# Tuning a minibinder against nitrilotriacetate monooxygenase component B

The target is component B of a bacterial nitrilotriacetate monooxygenase, or possibly one domain of it. Its site consists of a helix, neighboring loops and a strand residue.

Target sequence: MQTPSPVASTRMREVLGHFATGIVVITAAGPAGPVGFTCQSFASLSLDPPLVSFSPARTSSTWPVIRAIGRFGINVLAEDQEPVSAAFARSGTDKFAGIAWRPSANGAPVLDGVCAWLDCTLWNEYDGGDHTIALGHVHDLAADPSRSPLLYHRGSYGIG

Starting minibinder, 64 residues: NSEEEEYYLKIARQFEEMAEEGGDLDDLILAAEFFKAMAKGVSSEIVELFEELIEELKEKKKKQ

Predicted starting complex, target first:
Amino acid sequence: MQTPSPVASTRMREVLGHFATGIVVITAAGPAGPVGFTCQSFASLSLDPPLVSFSPARTSSTWPVIRAIGRFGINVLAEDQEPVSAAFARSGTDKFAGIAWRPSANGAPVLDGVCAWLDCTLWNEYDGGDHTIALGHVHDLAADPSRSPLLYHRGSYGIG
Amino acid sequence: NSEEEEYYLKIARQFEEMAEEGGDLDDLILAAEFFKAMAKGVSSEIVELFEELIEELKEKKKKQ
Repeated sequence: MQTPSPVASTRMREVLGHFATGIVVITAAGPAGPVGFTCQSFASLSLDPPLVSFSPARTSSTWPVIRAIGRFGINVLAEDQEPVSAAFARSGTDKFAGIAWRPSANGAPVLDGVCAWLDCTLWNEYDGGDHTIALGHVHDLAADPSRSPLLYHRGSYGIG
Repeated sequence: NSEEEEYYLKIARQFEEMAEEGGDLDDLILAAEFFKAMAKGVSSEIVELFEELIEELKEKKKKQ
């Protein structure tokens, strides 16, 4: 049970959705197979050391697994990968079914067709209310400049 | 080691709390199965902990 907020969650989502973002899928390879989840809170952070940030929800059952593995991929989705975004956002399904991927040098799943990918280890993690702020230390990365990114804007894919 | 075991205990409690708060039981069972697999390199006691958690979650799913 939480205290009522003067700023309603629905208003937060409505207003903040005007800030368009990309979409990433955070992936890792565990002993029982690959795992991953869709995330829109990705941002660059530091060049030296090379760090990025993202903010997993505390209600995520997948993030604790990835955190325990400690090595993960960040897959920047392309504009035609809306179905991939949806697959990794859903509960209760095999998220990798029907999705082509290959391992990075560190074993993290790199999804086919992405605009860019990063190969990271966990640097640190901080309190962020109903989320945490996770920092990834970047060890390798690549981009495909022929691919345009999937955008999320006002609760929908693409710019309205 | 004992710090590693304490971490796994904390995760198990977190999953129990998430289940009580209405978390998706299929997702929690899957996550617990991954932790059970990782726990094989830690201790048999932690493996048993996650086995018991998985059974509890499956029983809770049956009652929904």

The target's helix presents Pro64, Val65, Arg67, Ala68 and Ile69, and its strand contributes Val35. Its loops supply Pro31 and Ala32, Arg58 through Ser61, and Ser91 and Gly92. The binder meets this surface mainly with its first and second helices.

Nothing here has been assayed: all structures and effects on binding are a model's predictions. Each step applies script-chosen mutations to the parent, meaning the best binder so far.

## 1. Phe15 to Leu and Asp27 to Pro

Phe15, in the first helix, rests on target Pro64. Asp27, in the second, hydrogen-bonds to target Ser91 and the backbone of Gly92. Computed against the parent, the pair is negative for binding and is dropped.

The variant cannot be placed reliably on the target. Proline cannot make aspartate's hydrogen bonds and leucine offers less surface than phenylalanine, so either could be responsible.

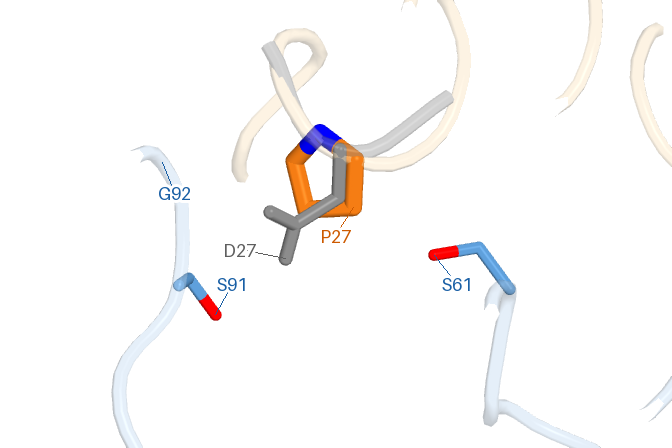
Asp27 to Pro, overlaid on the parent's pose, with the old side chain gray, the new one orange, and target Ser61, Ser91 and Gly92 blue. Here and below, any dashes link polar atoms that lie close in one sampled model; the text counts only contacts that most of the models share.

## 2. Gln14 to Glu and Phe35 to Val

Gln14, in the first helix, grazes target Arg58 and Pro64, while Phe35, in the second, covers target Pro64, Val65 and Ala68. This variant is predicted to bind more tightly than the parent and replaces it.

Glu14 forms a salt bridge with target Arg67, which now also lies against binder Tyr7 and near the like charge of binder Lys10. The new valine only brushes target Val65. The gain may come from charge pairing, from less bulk against the target's helix, or both.

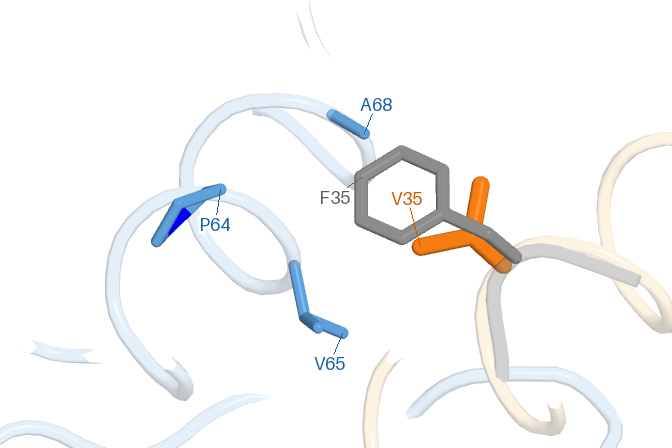
Phe35 to Val, beside target Pro64, Val65 and Ala68.

## 3. Phe15 to Met and Met18 to Ser

Along the first helix, Phe15 contacts target Pro64 and Met18 contacts target Ser60. The pair is modelled as strongly unfavorable for binding, so the parent stays.

No trustworthy pose emerges. Trading a rigid ring for a flexible chain and shortening its neighbor probably weakens this helix's packing, though the two effects cannot be separated.

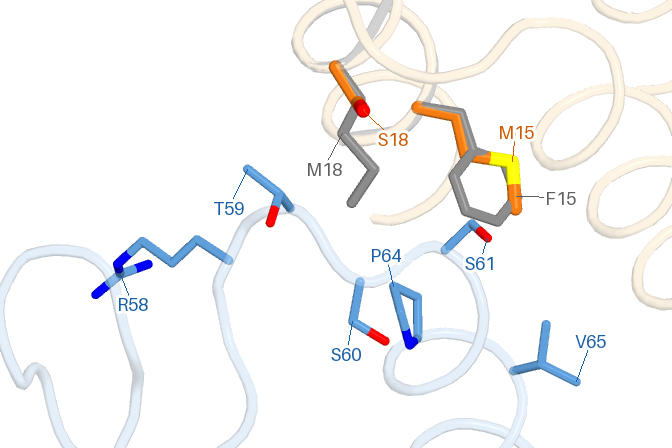
Phe15 to Met and Met18 to Ser, overlaid on the parent's pose near target Thr59, Ser60 and Pro64.

## 4. Met18 to Tyr

Met18, lying against target Ser60, now changes alone. With tyrosine here, the binder is expected to bind far less tightly, and the mutation is discarded.

Its placement is uncertain. Methionine can bend to follow the target's loop, whereas a broad, rigid ring may not fit.

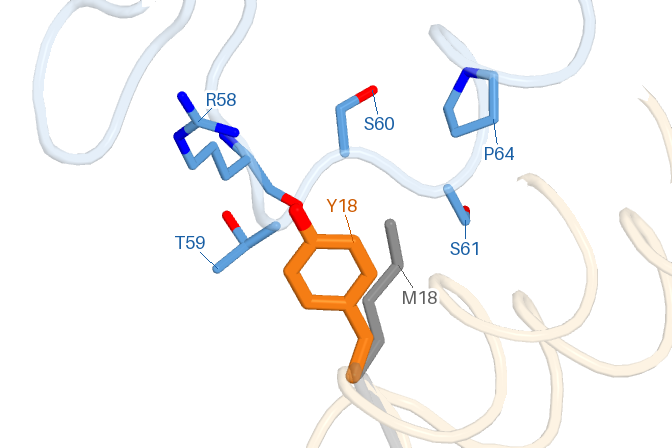
Met18 to Tyr, overlaid on the parent's pose near target Thr59, Ser60 and Ser61.

## 5. Asp24 to Asn and Asp27 to Ala

Asp24, in the loop between the helices, skims target Ser91, while Asp27 hydrogen-bonds to target Ser91 and Gly92. The computed effect is strongly negative for binding, and both aspartates stay.

There is no dependable pose to inspect. Alanine's inability to accept side-chain hydrogen bonds makes position 27 the likelier cause, but Asn24 may contribute.

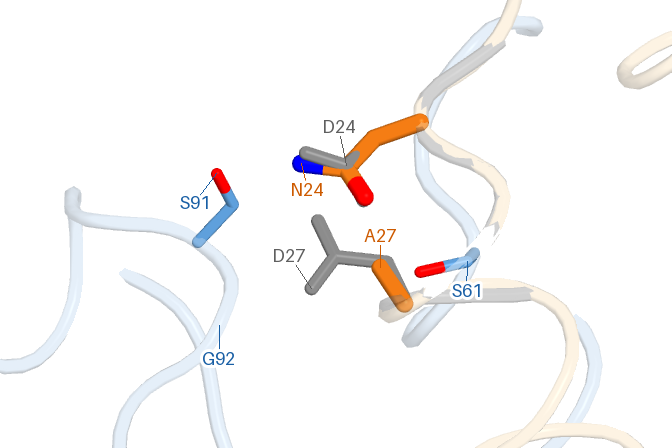
Asp24 to Asn and Asp27 to Ala, overlaid on the parent's pose near target Ser91 and Gly92.

## 6. Ala31 to Tyr and Phe34 to Trp

In the second helix, Ala31 sits against target Ser61, and Phe34 against target Ala32, Val35 and Val65. The variant is predicted to bind much less tightly than the parent and is set aside.

The model finds no convincing arrangement. Enlarging two side chains one turn apart may hold the helix away from the target.

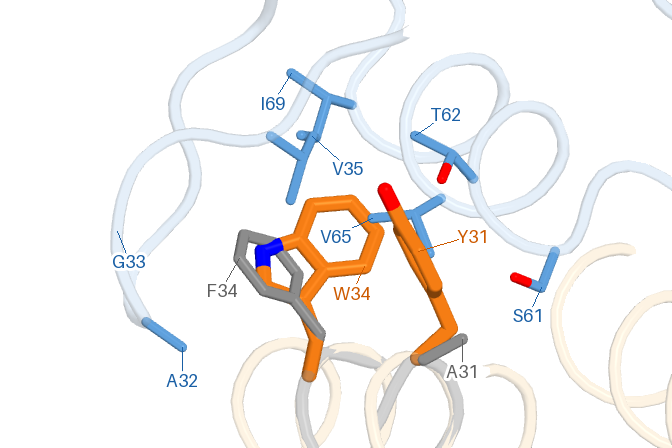
Ala31 to Tyr and Phe34 to Trp, overlaid on the parent's pose near target Ala32, Val35, Ser61 and Val65.

## 7. Tyr7 to Lys

Tyr7, early in the first helix, leans on target Arg67 and Ala68 and hydrogen-bonds to their backbone. The mutation is modelled as strongly favorable for binding, giving a new parent.

Lys7 makes no lasting target contact, but binder Ile11 now meets target Pro64 and binder Phe15 reaches target Ser61. Removing the ring may let the helix settle better. A residue with attractive contacts of its own can still cost the interface as a whole.

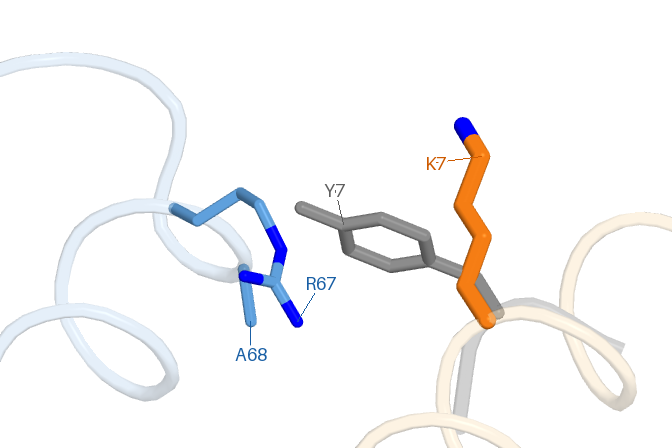
Tyr7 to Lys, beside target Arg67 and Ala68.

## 8. Glu14 to His and Phe34 to Ala

Glu14 pairs with target Arg67, and Phe34 covers target Ala32, Gly33, Val35 and Val65. With these mutations, the binder is expected to bind far less tightly, so neither is kept.

The pose is unresolved. Histidine lacks the negative charge for the salt bridge, and alanine removes most of a hydrophobic side chain; either loss could matter.

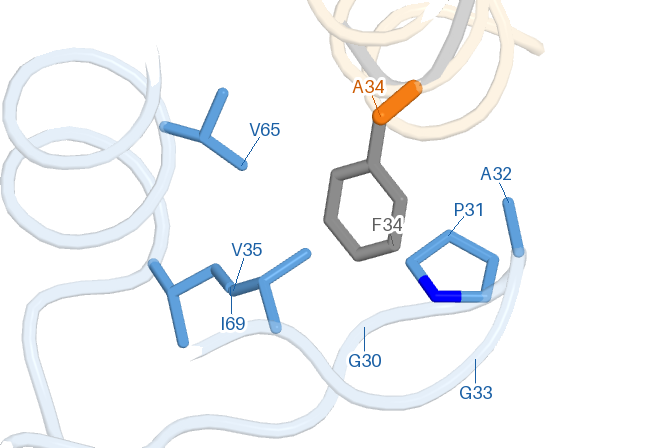
Phe34 to Ala, overlaid on the parent's pose near target Ala32, Gly33, Val35 and Val65.

## 9. Asp24 to Arg and Met38 to Val

Asp24 just reaches target Ser91, while Met38, in the second helix, rests on target Pro31, Ala68 and Ile69. Computed against the parent, the pair is flat for binding and is not adopted.

Arg24 lies against target Ser91 and hydrogen-bonds to it, but Val38 only skims methionine's former partners. Elsewhere, binder Val35 gains packing while binder Phe15, Met18 and Phe34 lose some. The gains and losses may cancel.

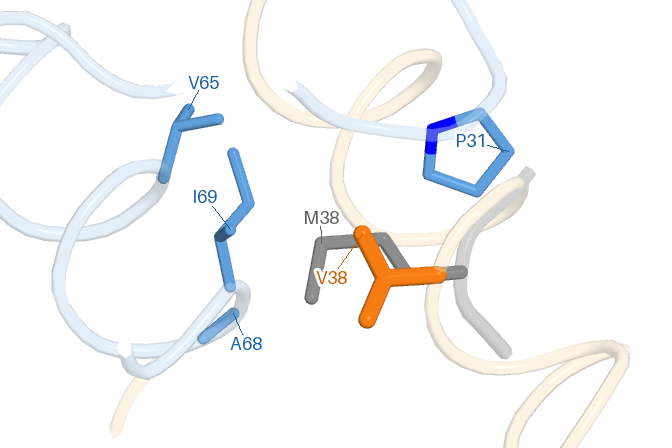
Met38 to Val, beside target Pro31, Ala68 and Ile69.

## 10. Leu28 to Asn and Phe34 to Tyr

Leu28, in the second helix, lightly touches target Ser61, and Phe34 occupies the nonpolar patch around target Val35 and Val65. This variant is predicted to bind less tightly than the parent, which stands.

Asn28 hydrogen-bonds to target Ser61. Tyr34 bonds to the backbone of target Gly30 and Gly33 and extends its packing to Ile69. These added contacts do not explain the loss; perhaps stripping water from the new polar groups costs more than their bonds repay.

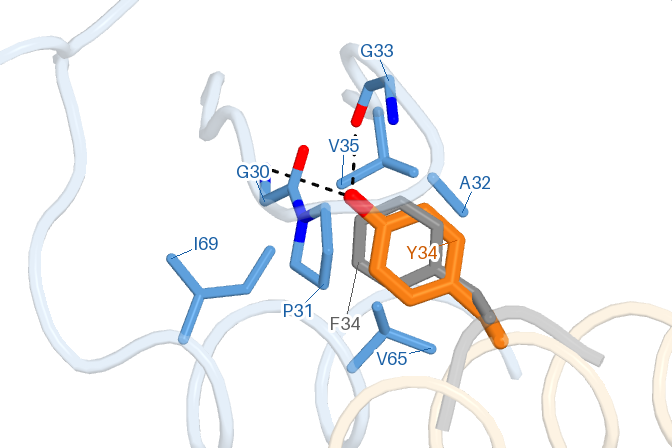
Phe34 to Tyr, beside target Gly30, Gly33, Val35, Val65 and Ile69.

## 11. Lys10 to Gln and Ala31 to Trp

Lys10, in the first helix, sits near the like charge of target Arg67, and Ala31 touches target Ser61. The pair is computed to be strongly unfavorable for binding and is dropped.

Gln10 grazes target Arg67, and Trp31 spreads over target Val35, Ser61 and Val65. Binder Asp27 trades its hydrogen bond with target Ser91 for one with Ser61. The large ring may displace that anchor, although an effect of Gln10 cannot be excluded.

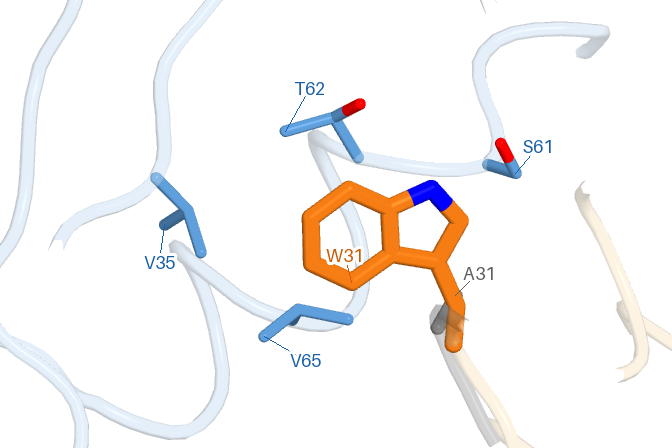
Ala31 to Trp, beside target Val35, Ser61 and Val65.

## 12. Phe34 to Leu and Ala39 to Val

Phe34 contacts target Ala32, Gly33, Val35 and Val65, whereas Ala39, further along the second helix, has no stable target partner. With both mutations, the binder is expected to bind much less tightly, and the parent stays.

Leu34 reaches only target Ala32, and Val39 remains off the interface. Lost packing is a plausible cause. It could stem from the smaller leucine or from valine, whose branching near the backbone suits helices less well than alanine.

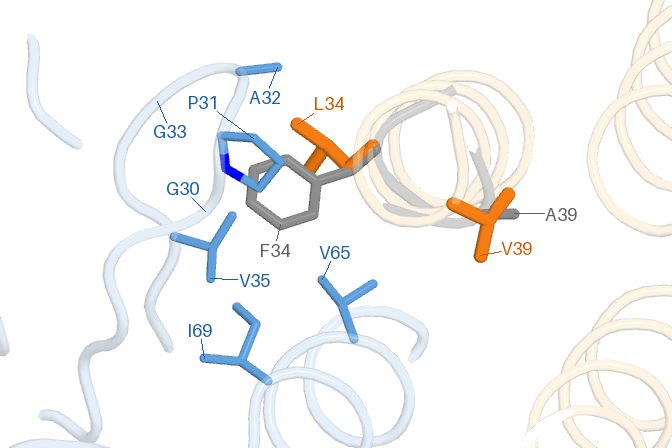
Phe34 to Leu and Ala39 to Val, with target Ala32, Gly33, Val35 and Val65.

## 13. Val35 to Phe and Ala37 to Glu

In the binder's second helix, Val35 brushes target Val65, and Ala37 brushes target Pro31 and Ala32. The computed result is strongly negative for binding, so neither mutation carries forward.

Phe35 presses on target Pro64, Val65 and Ala68, while Glu37 finds no steady partner. The binder shifts, losing its Glu14 salt bridge and its Ile11 packing. The ring may gain its contacts at the first helix's expense.

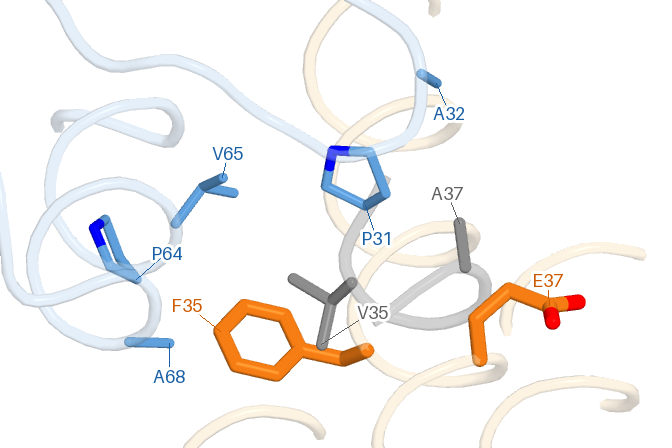
Val35 to Phe and Ala37 to Glu, with target Pro31, Ala32, Pro64, Val65 and Ala68.

## 14. Ala37 to Glu

Ala37, in light contact with target Pro31 and Ala32, now changes alone. This variant is predicted to bind about as tightly as the parent, which is retained.

Glu37 rests on target Ala32, probably with its charge exposed to water. Since glutamate is tolerated alone, Phe35 is the likely source of the loss in step 13.

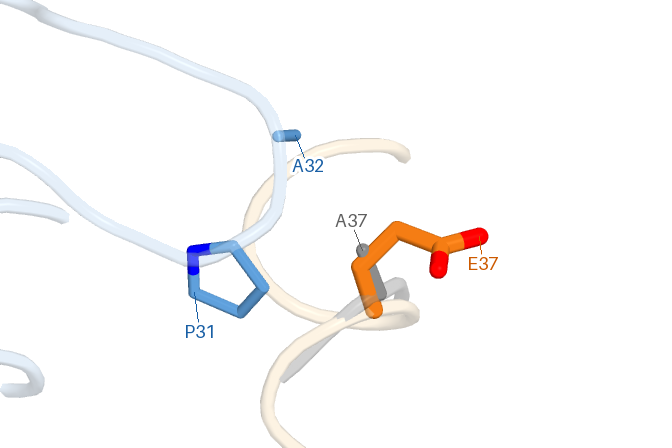
Ala37 to Glu, beside target Pro31 and Ala32.

## 15. Asp27 to His and Ala31 to Ile

Asp27 hydrogen-bonds to target Ser91 and Gly92, and Ala31 lies against target Ser61. Together the mutations are modelled as strongly unfavorable for binding and are discarded.

No reliable placement results. Histidine may fail to reproduce aspartate's bonding geometry, and the branched isoleucine may crowd the target's loop.

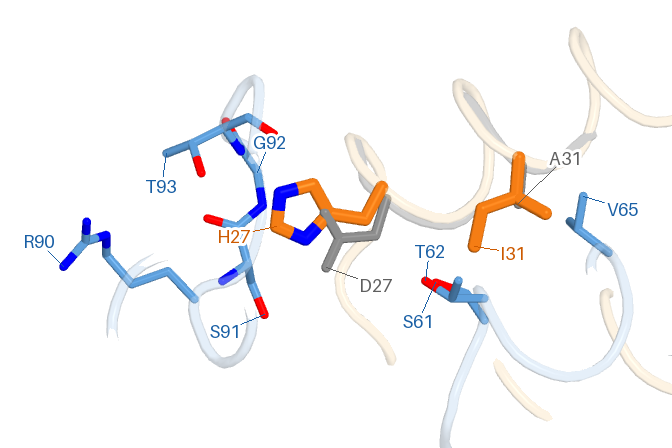
Asp27 to His and Ala31 to Ile, overlaid on the parent's pose near target Ser61, Ser91 and Gly92.

## 16. Met18 to Glu and Met38 to Phe

Met18 lies along target Thr59 and Ser60, and Met38 along target Pro31, Ala68 and Ile69. With both replaced, the binder is expected to bind far less tightly, leaving the parent in place.

The model cannot settle on a pose. Partly burying a charge at position 18 or forcing a rigid ring into position 38 could each be costly.

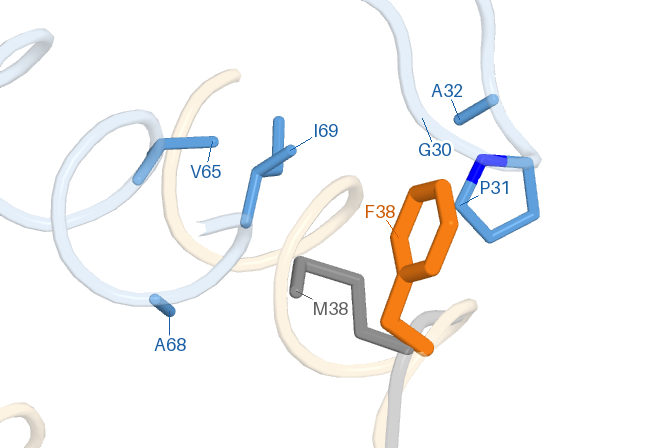
Met38 to Phe, overlaid on the parent's pose near target Pro31, Ala68 and Ile69.

## 17. Phe34 to Leu and Met38 to Leu

Phe34 covers target Ala32, Gly33, Val35 and Val65, and Met38 meets target Pro31, Ala68 and Ile69. Computed against the parent, the pair is positive for binding, and the variant becomes the parent.

Leu34 contacts target Pro31 and Val65, Leu38 keeps methionine's partners, and binder Ala37 closes onto target Pro31. The two helix-friendly leucines may fit this patch well together. Leu34 also appears in step 12, with the opposite result, so its partner mutation evidently matters.

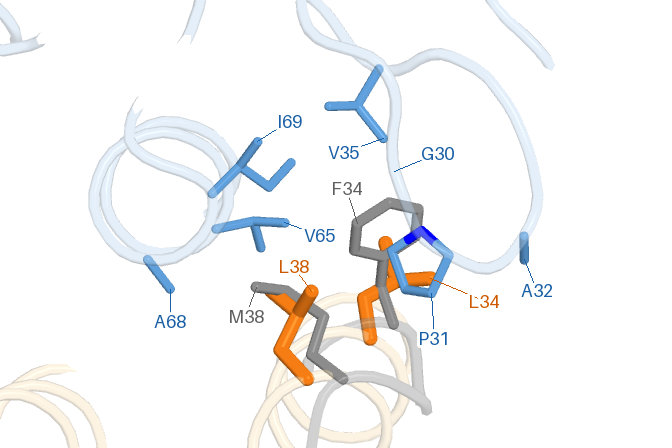
Phe34 to Leu and Met38 to Leu, beside target Pro31, Val65, Ala68 and Ile69.

## 18. Ala31 to Met

Ala31 sets its methyl group against target Ser61. The methionine variant is predicted to bind about as tightly as the parent, so alanine stays.

Met31 touches target Ser61 and Val65. Target Ser61 also gains packing from binder Met18 and a hydrogen bond from binder Asp27, with no net benefit. A flexible, unbranched chain may find room where rings or branches cannot, although those were only tried alongside other mutations.

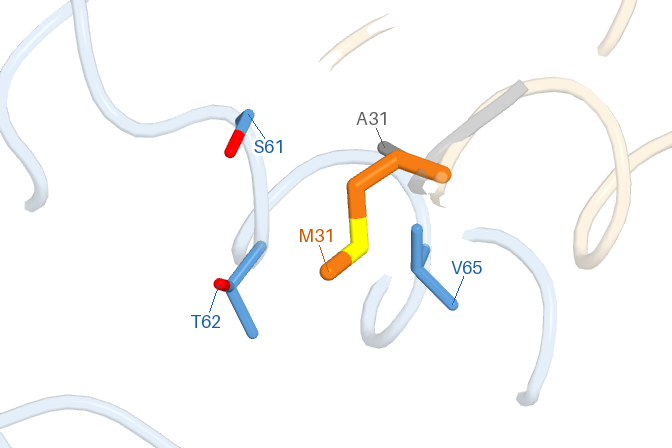
Ala31 to Met, beside target Ser61, Thr62 and Val65.

## 19. Val35 to Tyr

Binder Val35 sits against target Val65 in the current parent. The mutation is computed to be strongly unfavorable for binding and is dropped.

Tyr35 hydrogen-bonds to target Arg67 and leans on Ala68, but the pose shifts. Binder Asp27 picks up target Ser61 and Thr62, while binder Ile11 leaves target Pro64 and binder Met18 leaves target Thr59 and Ser60. As in step 13, a ring here seems to unseat the first helix.

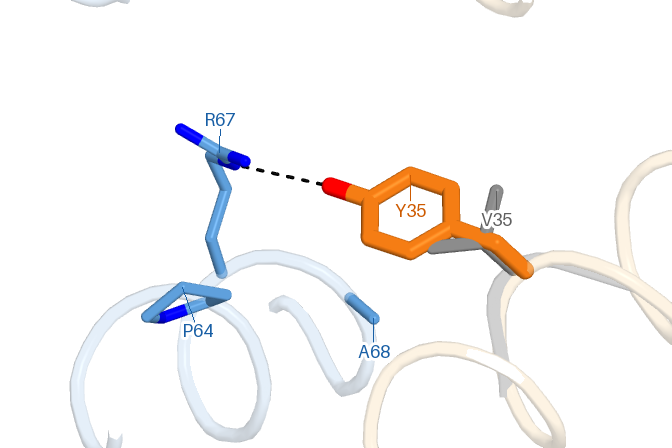
Val35 to Tyr, with the parent overlaid on the new pose, beside target Pro64, Arg67 and Ala68.

## The final design

The best design comes from step 17. It carries Tyr7 to Lys, Gln14 to Glu, Phe34 to Leu, Phe35 to Val and Met38 to Leu. Its interface is modelled with confidence, and it is predicted to bind far better than the starting design.

Final sequence: NSEEEEKYLKIAREFEEMAEEGGDLDDLILAAELVKALAKGVSSEIVELFEELIEELKEKKKKQ

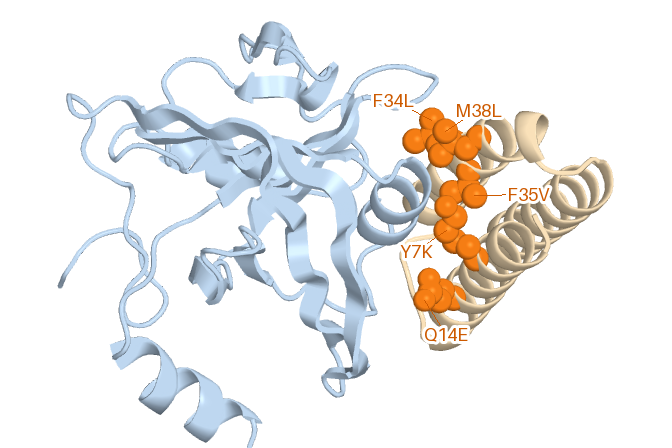
The final complex, with the target pale blue, the binder pale orange, and side chains that differ from the start as orange spheres.

## What this target wants from a binder

On the binder's second helix, the predictions favor moderately sized aliphatic side chains: leucines together at 34 and 38 and valine at 35, covering target Pro31, Val65, Ala68 and Ile69. Alanine suffices at 31 and 37, which tolerate methionine and glutamate respectively. Binder Asp27 appears to anchor the helix to target Ser91 and Gly92. Every variant lacking it fares worse, though none changes it alone.

On the first helix, the predictions favor Ile11 and Phe15 against target Pro64, a negative Glu14 opposite target Arg67, and a flexible Met18 along target Thr59 and Ser60. Lysine serves well at 7 without steadily touching the target.

The predictions argue most clearly against tyrosine at binder positions 7 and 18 and aromatic rings at 35. Paired mutations also cast doubt on rings or branching at 31 and on anything larger than phenylalanine at 34. Above all, they favor side chains that let both helices sit on the target together over those that add local contacts while displacing the rest.